This site on a DUF1499 domain-containing protein from Rhodobacterales posed a problem of mixed chemistry. Its loops offered tryptophan, isoleucine and leucine side chains for burial, but close by lay an aspartate, arginines and backbone groups that needed polar partners or water. A binder had to cover the greasy parts without stranding the polar ones.

Target sequence: MIAGLGAGLAAAGVVAYVRLAPVDPARWHRPPPQQVHGDAGTVQGAVRDFAGVSLEQMDRIARAWPRTRPIAGSPGEGLVTYESRSAWIGFPDYTTLQAVPGGVRAHARQRFGRSDLGVNQARLDAWAAQLAGDR

Starting minibinder, 84 residues: MSQPLKDILRILDEYFEEVPLTNPSDEVLMFLAVVKKAPDSPESREKIREMKEVIEDYESGEIPSEFAAMMKLYPLIFELAELQ

Structure prediction before any mutation:
């Protein structure tokens, strides 16, 4: 992904594309994948259940998270999708939160690339840590 | 130096220790995830050293901006991830 500085036009073009590419909210605003025996899924991102919390609690964390904004849905509708962008390049990742019996199910995944290098799992872990601190 | 770049430097300096972070950016999370999984090997230590050198070059002014430093750090973190 990283272009060398000597190819500055190519690097600028990639950054511009990543930052400006239109998003179709309907592509991303979908219930998290469901597993017959739990949360495990095939991951280009991460799926996680958060027990004992409300979607409103998680919505507050998501809206306060750096460079993260809602793009569809609402806590009242039981499904909310957010876009998070990295600080320098602006790579977009999408997180969908669904109210489920007993808590919230989350699906976080990257828009571009084949591997998120663990970023989406790490973000959901950090949200879990904030929920524990907020109790 | 911005808080995300400070957090990255701390991760690189303290990679065998827990690094407390407040609301980390996606790049900080990426560095955390990759560095914590890196094998304890000469190749990993060299990559970490190279990344610290980039940040030192930014601090000294040899690299003129954080964006330029980040462009040099990205290939290094991906190379470190490949050592896993």
């Amino acid at each position: 992904m990283i272009a060398g500085l000597g190819a500055g036009l190519a690097a600028a073009g990639v950054v511009a594309y990543v930052r400006l590419a239109p998003v179709d909210p309907a592509r991303w605003h979908r219930p998290p994948p469901q597993q017959v025996h739990g949360d495990a899924g095939t991951v280009q991102g991460a799926v996680r259940d958060f027990a004992g919390v409300s979607l409103e609690q998680m919505d507050r964390i998501a809206r306060a998270w750096p460079r993260t904004r809602p793009i569809a849905g609402s806590p009242g509708e039981g499904l909310v999708t957010y876009e998070s962008r990295s600080a320098w390049i602006g790579f977009p990742d999408y997180t969908t939160l669904q109210a489920v019996p007993g808590g919230v199910r989350a699906h976080a995944r990257q828009r571009f690339g084949r591997s998120d290098l663990g970023v989406n799992q790490a973000r959901l872990d950090a949200w879990a840590a904030q929920l524990a601190g907020d109790r | 130096m911005s808080q995300p770049l400070k957090d990255i430097l701390r991760i690189l300096d303290e990679y065998f220790e827990e690094v407390p972070l407040t609301n980390p950016s996606d790049e900080v999370l990426m560095f955390l995830a990759v560095v914590k999984k890196a094998p304890d090997s000469p190749e990993s230590r060299e990559k970490i050293r190279e990344m610290k050198e980039v940040i030192e070059d930014y601090e000294s002014g040899e690299i003129p901006s954080e964006f330029a430093a980040m462009m040099k750090l990205y290939p290094l973190i991906f190379e470190l991830a490949e050592l896993q």

All structures were computed, and every effect on binding was inferred from those models rather than measured.

At the start, binder helices 1 and 4 gathered around the target's W88, helix 2 lay along target residues 117 to 123, and the preceding binder loop reached the target's W65 and P66. Each variant was built on, and compared with, the best design so far, called the current lead.

P4E was likely a setback. The proline, in binder helix 1, had packed against the target's W88, and with glutamate the complex could not be modelled confidently. Trading a compact nonpolar ring for a flexible, charged side chain probably made a poorer partner for the indole.

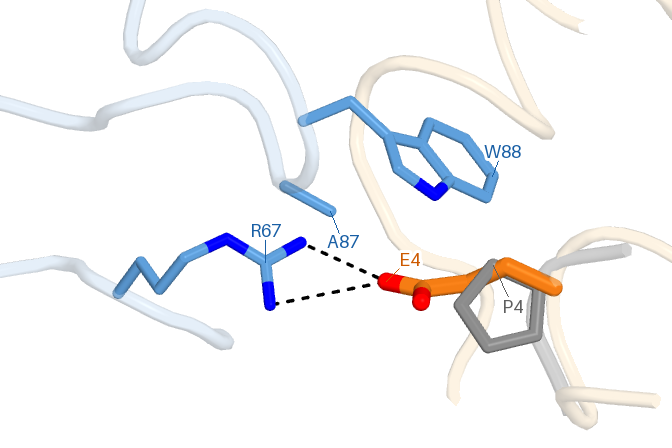
P4E near target R67, A87 and W88, with the old side chain gray, the new one orange and target residues blue. Each close-up shows one of several predicted models, with close polar atoms joined by dashes; the text counts only contacts that most of the models share.

For the E27L and Y74F variant, predicted affinity declined steeply, and no reliable binding geometry emerged. In binder helix 2, E27 had hydrogen-bonded to the target's S86 and the backbone of A87 and W88, bonds a leucine side chain cannot make. Binder Y74, in helix 4, had rested on target I89. Losing those hydrogen bonds was a plausible cause, but the two mutations were not separated.

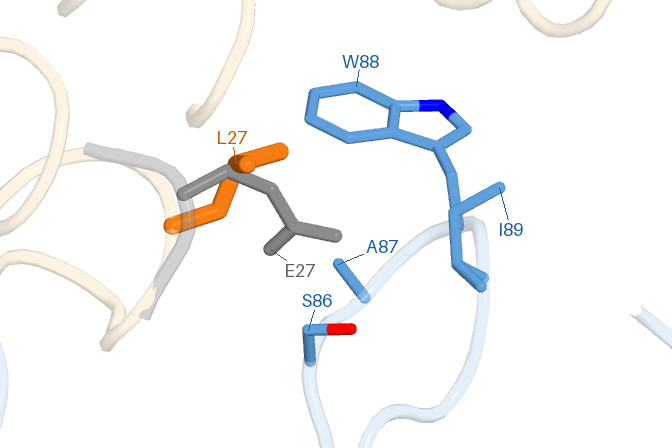
E27L beside target S86, A87, W88 and I89, with the variant laid onto the earlier design's pose.

Predicted binding after E27D remained comparable. The shorter acid still lay against target S86, A87 and W88 and kept the hydrogen bond to the A87 backbone, though the other two went, as did the contact between binder D26 and target S86. One well-placed bond apparently sufficed. The starting design stayed the current lead.

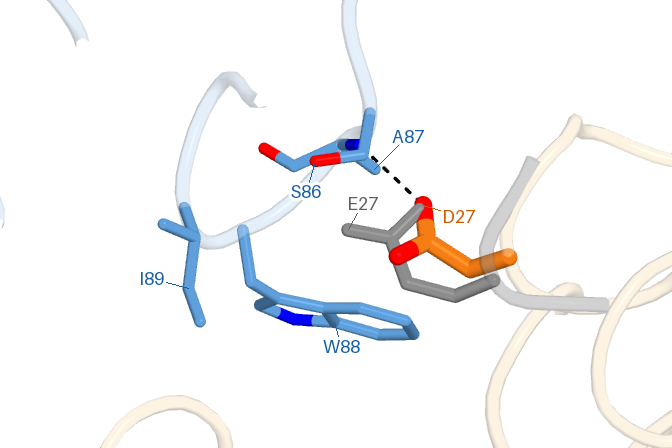
E27D with target S86, A87, W88 and I89.

A33V left modelled binding essentially unchanged. The alanine in binder helix 2 had sat against the target's G118, whereas valine only grazed L117, G118 and A122. The extra methyl groups seemed to find no pocket to fill, and alanine was retained.

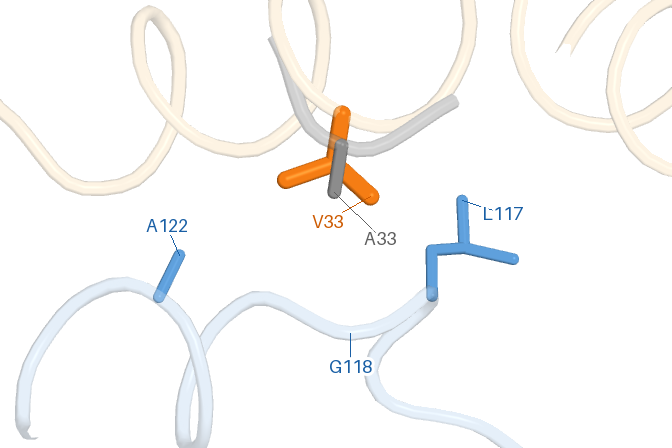
A33V facing target L117, G118 and A122.

Given L5Y, the variant was expected to fall short of the current lead. The leucine in binder helix 1 had helped enclose the target's W88, and the tyrosine version gave an uncertain complex. A larger, stiffer ring with a hydroxyl may have fitted poorly there.

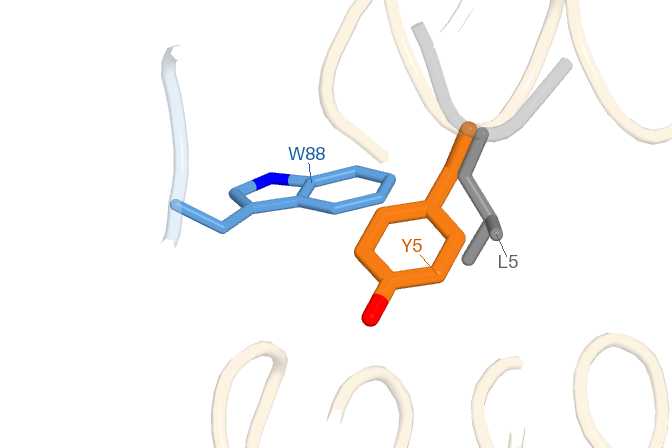
L5Y next to target W88.

The P24V and E27D variant was predicted to bind much better, and became the current lead. In the binder loop, P24 had packed on the target's W65, while V24 made a backbone hydrogen bond to it. D27 touched target S86 and W88 and bonded to the A87 backbone. Since E27D alone had been neutral, the gain probably came from P24V or from the pairing. Removing proline frees a backbone NH and relaxes the chain, either of which could have enabled the new bond.

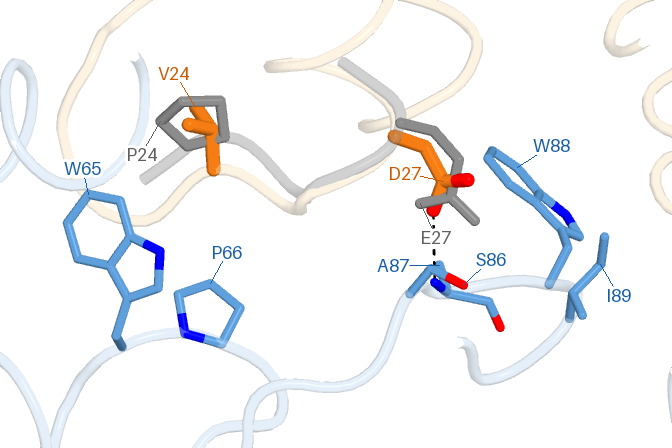
P24V and E27D with target W65, P66, S86, A87, W88 and I89.

D27G was likely a major setback, and the binder's placement became uncertain. Glycine had no side chain to replace the aspartate's packing on target S86 and W88 or its bond to the A87 backbone, and it may also have loosened binder helix 2. Both acids had been tolerated here, which suggested a need for a hydrogen-bond acceptor.

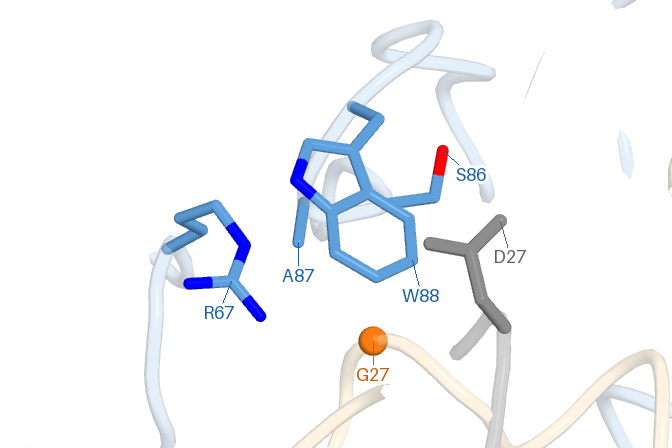
D27G near target R67, S86, A87 and W88.

For the L29G variant, computed affinity fell sharply, with no dependable model of the complex. The leucine in binder helix 2 had lain across the target's A122 and R123, whose long stem offers nonpolar surface despite its charged tip. Glycine presumably uncovered that patch while destabilizing the helix.

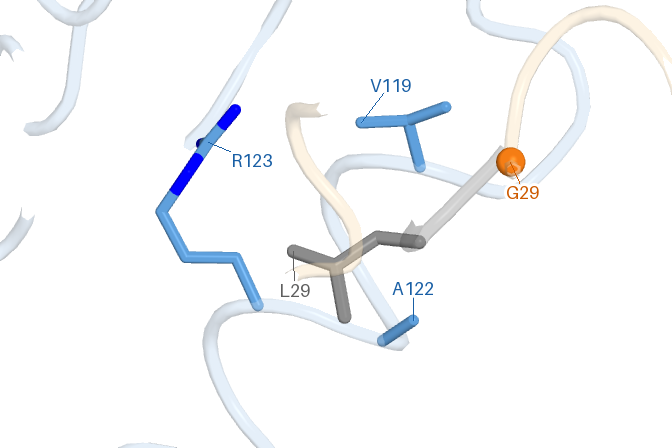
L29G opposite target V119, A122 and R123.

Modelled binding after T22K stayed about level. The threonine in the binder loop had only brushed target W65 and Q130, and the longer lysine reached far enough to pack on Q130. That peripheral contact appeared to add little, and the mutation was not kept.

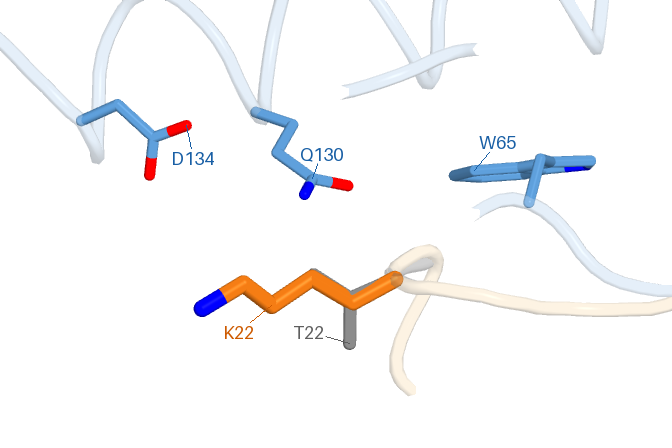
T22K with target W65, Q130 and D134.

E66D greatly weakened predicted binding. In binder helix 4, the aspartate actually packed on the target's W88, which the glutamate had only skimmed, and binder L21 and V24 gained contacts with target A126 and W65, respectively. However, binder L5 and I8 lost W88, and binder N23 lost target P66. The binder seemed to have shifted, giving up helix 1's nonpolar cover of the tryptophan for less useful contacts.

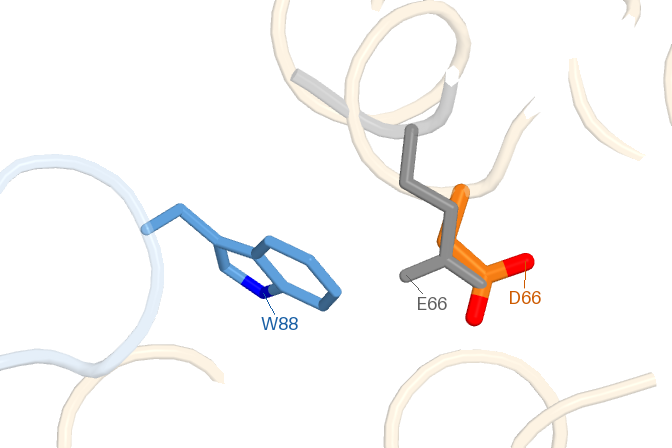
E66D beside target W88.

Given D26R, the variant was expected to surpass the current lead, and it took over that role. In binder helix 2, the aspartate had formed a salt bridge with the target's R123 but sat close to the like-charged D93. Arginine reversed this, pairing with D93 while lying near R123. It also kept the packing on target S86 and V119, reached F91 and hydrogen-bonded to Q110. With one attraction and one repulsion either way, the longer reach and added contacts probably made the difference.

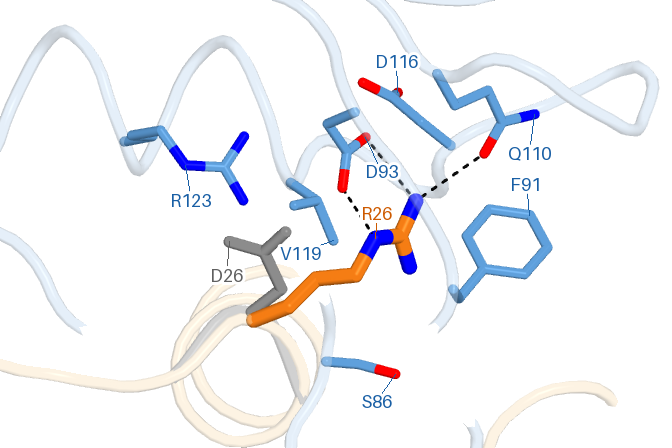
D26R among target S86, F91, D93, Q110, D116, V119 and R123.

The E66R and A81S variant was predicted to bind far worse and had no trustworthy docked arrangement. In the current lead, binder E66 now both packed on and hydrogen-bonded to the target's W88, while binder A81, also in helix 4, touched target L117. Arginine cannot accept a hydrogen bond as a carboxylate does, and serine put a hydroxyl at a nonpolar contact. Either could have been responsible.

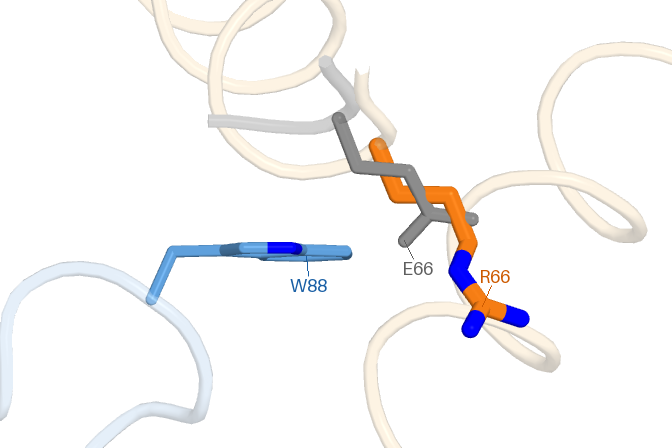
E66R near target W88, with the variant superimposed on the earlier design's pose.

Together, T22L and S25L were likely a large step back, leaving the complex poorly defined. In the binder loop, T22 had made only glancing contact with target W65 and Q130, and S25 with target P66, so lost contacts did not explain the result. The two small polar residues may have helped shape the loop or the start of helix 2.

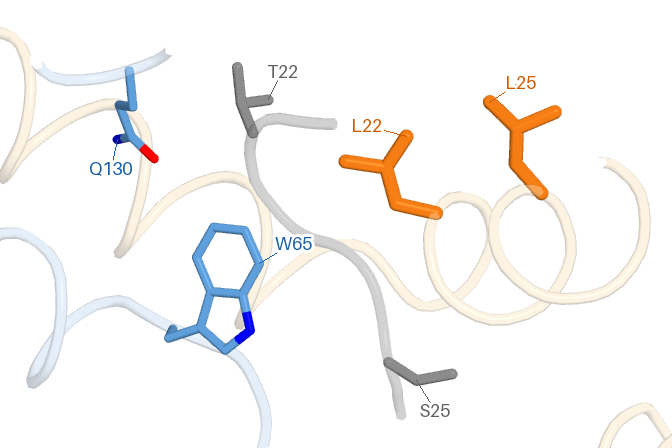
T22L and S25L with target W65 and Q130, laid onto the earlier design's pose.

For the V34S variant, predicted affinity dropped heavily, and the binder could not be placed with confidence. The valine in binder helix 2 had packed on the target's L117, as had binder M30, F78 and A81. A small, polar serine probably opened a gap in that hydrophobic cluster.

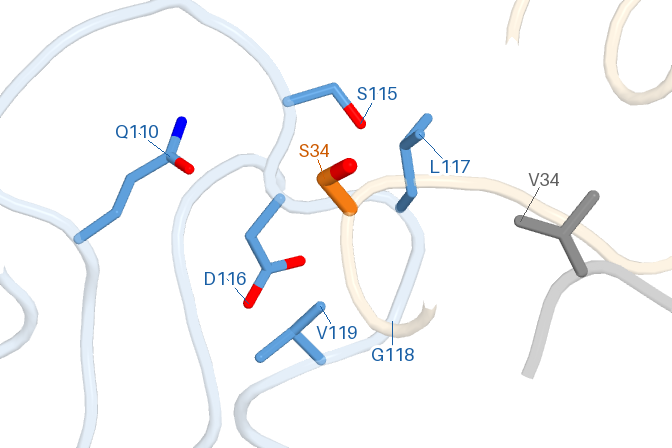
V34S near target Q110 and S115 to V119, overlaid on the earlier design's pose.

Computed binding after N23G improved, making this variant the current lead. The asparagine in the binder loop had packed on the target's P66, whereas glycine only lightly touched W65 and P66. Direct contacts therefore did not account for the gain. Glycine allows backbone angles that other residues resist, and may have eased the loop next to binder V24.

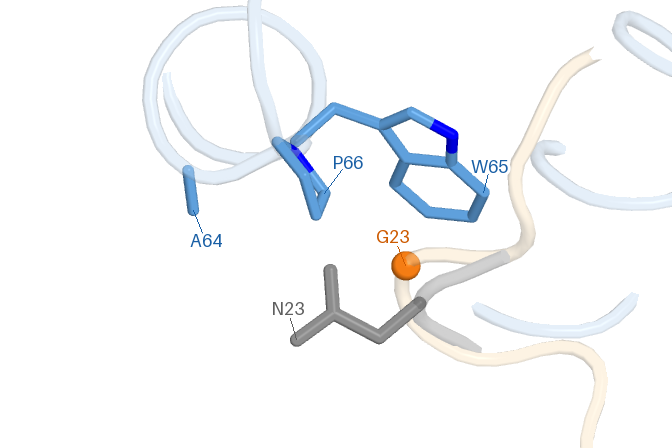
N23G alongside target A64, W65 and P66.

V19I markedly weakened modelled binding. The valine in the binder loop had just brushed the target's R135, and isoleucine made no consistent target contact. Farther away, binder A33 lost its packing on target G118. The added methyl group may have disturbed the binder's own packing, though these small contact changes hardly explained so large an effect.

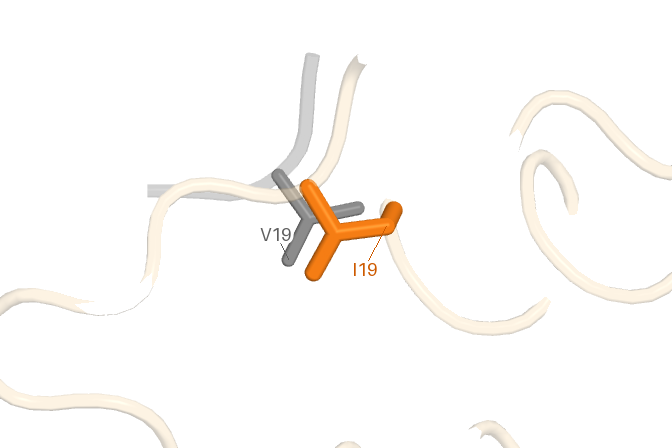
V19I, with no target residue close enough to be drawn.

Given L21M and R26F, the variant was expected to fall well short of the current lead, and its binding geometry was unresolved. Binder L21, in the loop, had packed on the target's R135. At binder position 26, phenylalanine could make neither arginine's salt bridge to target D93 nor its hydrogen bond to Q110. Placing a nonpolar ring among those polar groups was the more obvious suspect, but methionine's share remained unknown.

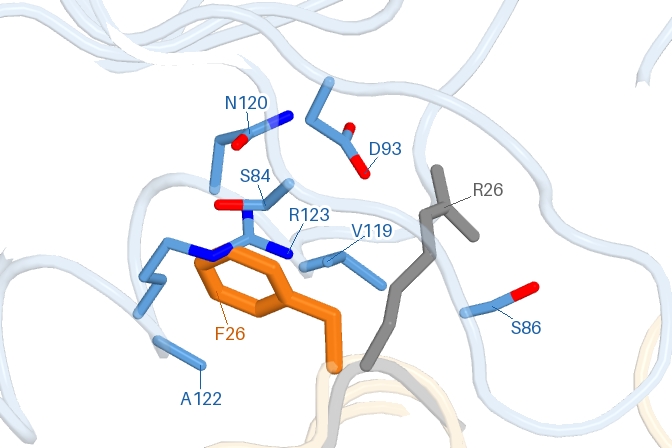
R26F near target S84, S86, D93, V119, N120, A122 and R123, laid onto the earlier design's pose.

The best design overall carried N23G, P24V, D26R and E27D. It was predicted to bind far better than the start, with a confidently modelled interface.

Final sequence: MSQPLKDILRILDEYFEEVPLTGVSRDVLMFLAVVKKAPDSPESREKIREMKEVIEDYESGEIPSEFAAMMKLYPLIFELAELQ

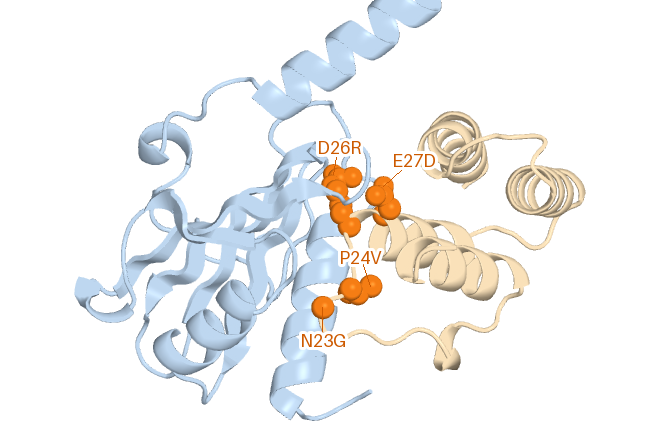
The final complex, with the target pale blue, the binder pale orange and side chains that differ from the start as orange spheres.

Overall, the predictions favored a binder that covered two hydrophobic patches. Around the target's W88 and I89, this meant nonpolar or aromatic residues at binder P4, L5, I8, F67, M70, M71 and Y74, with glutamate kept at 66. Along target L117 to R123, it meant binder L29, M30, A33, V34, F78 and A81, with valine tolerated at 33.

Between the patches, the models favored arginine at binder position 26, reaching target D93 and Q110, and an acid at 27, although the final model showed D27 only packing on target W88. In the binder loop they favored glycine at 23 and valine at 24, whose backbone bonded to target W65, while binder E17 and L21 met target R135 through a salt bridge and packing. They disfavored glycine at the helix 2 contacts 27 and 29, charge at 4, a bulky ring at 5 and serine at 34. Even one carbon less at 66 or one more at 19 was predicted to be costly, so a residue with little target contact was not necessarily safe to change.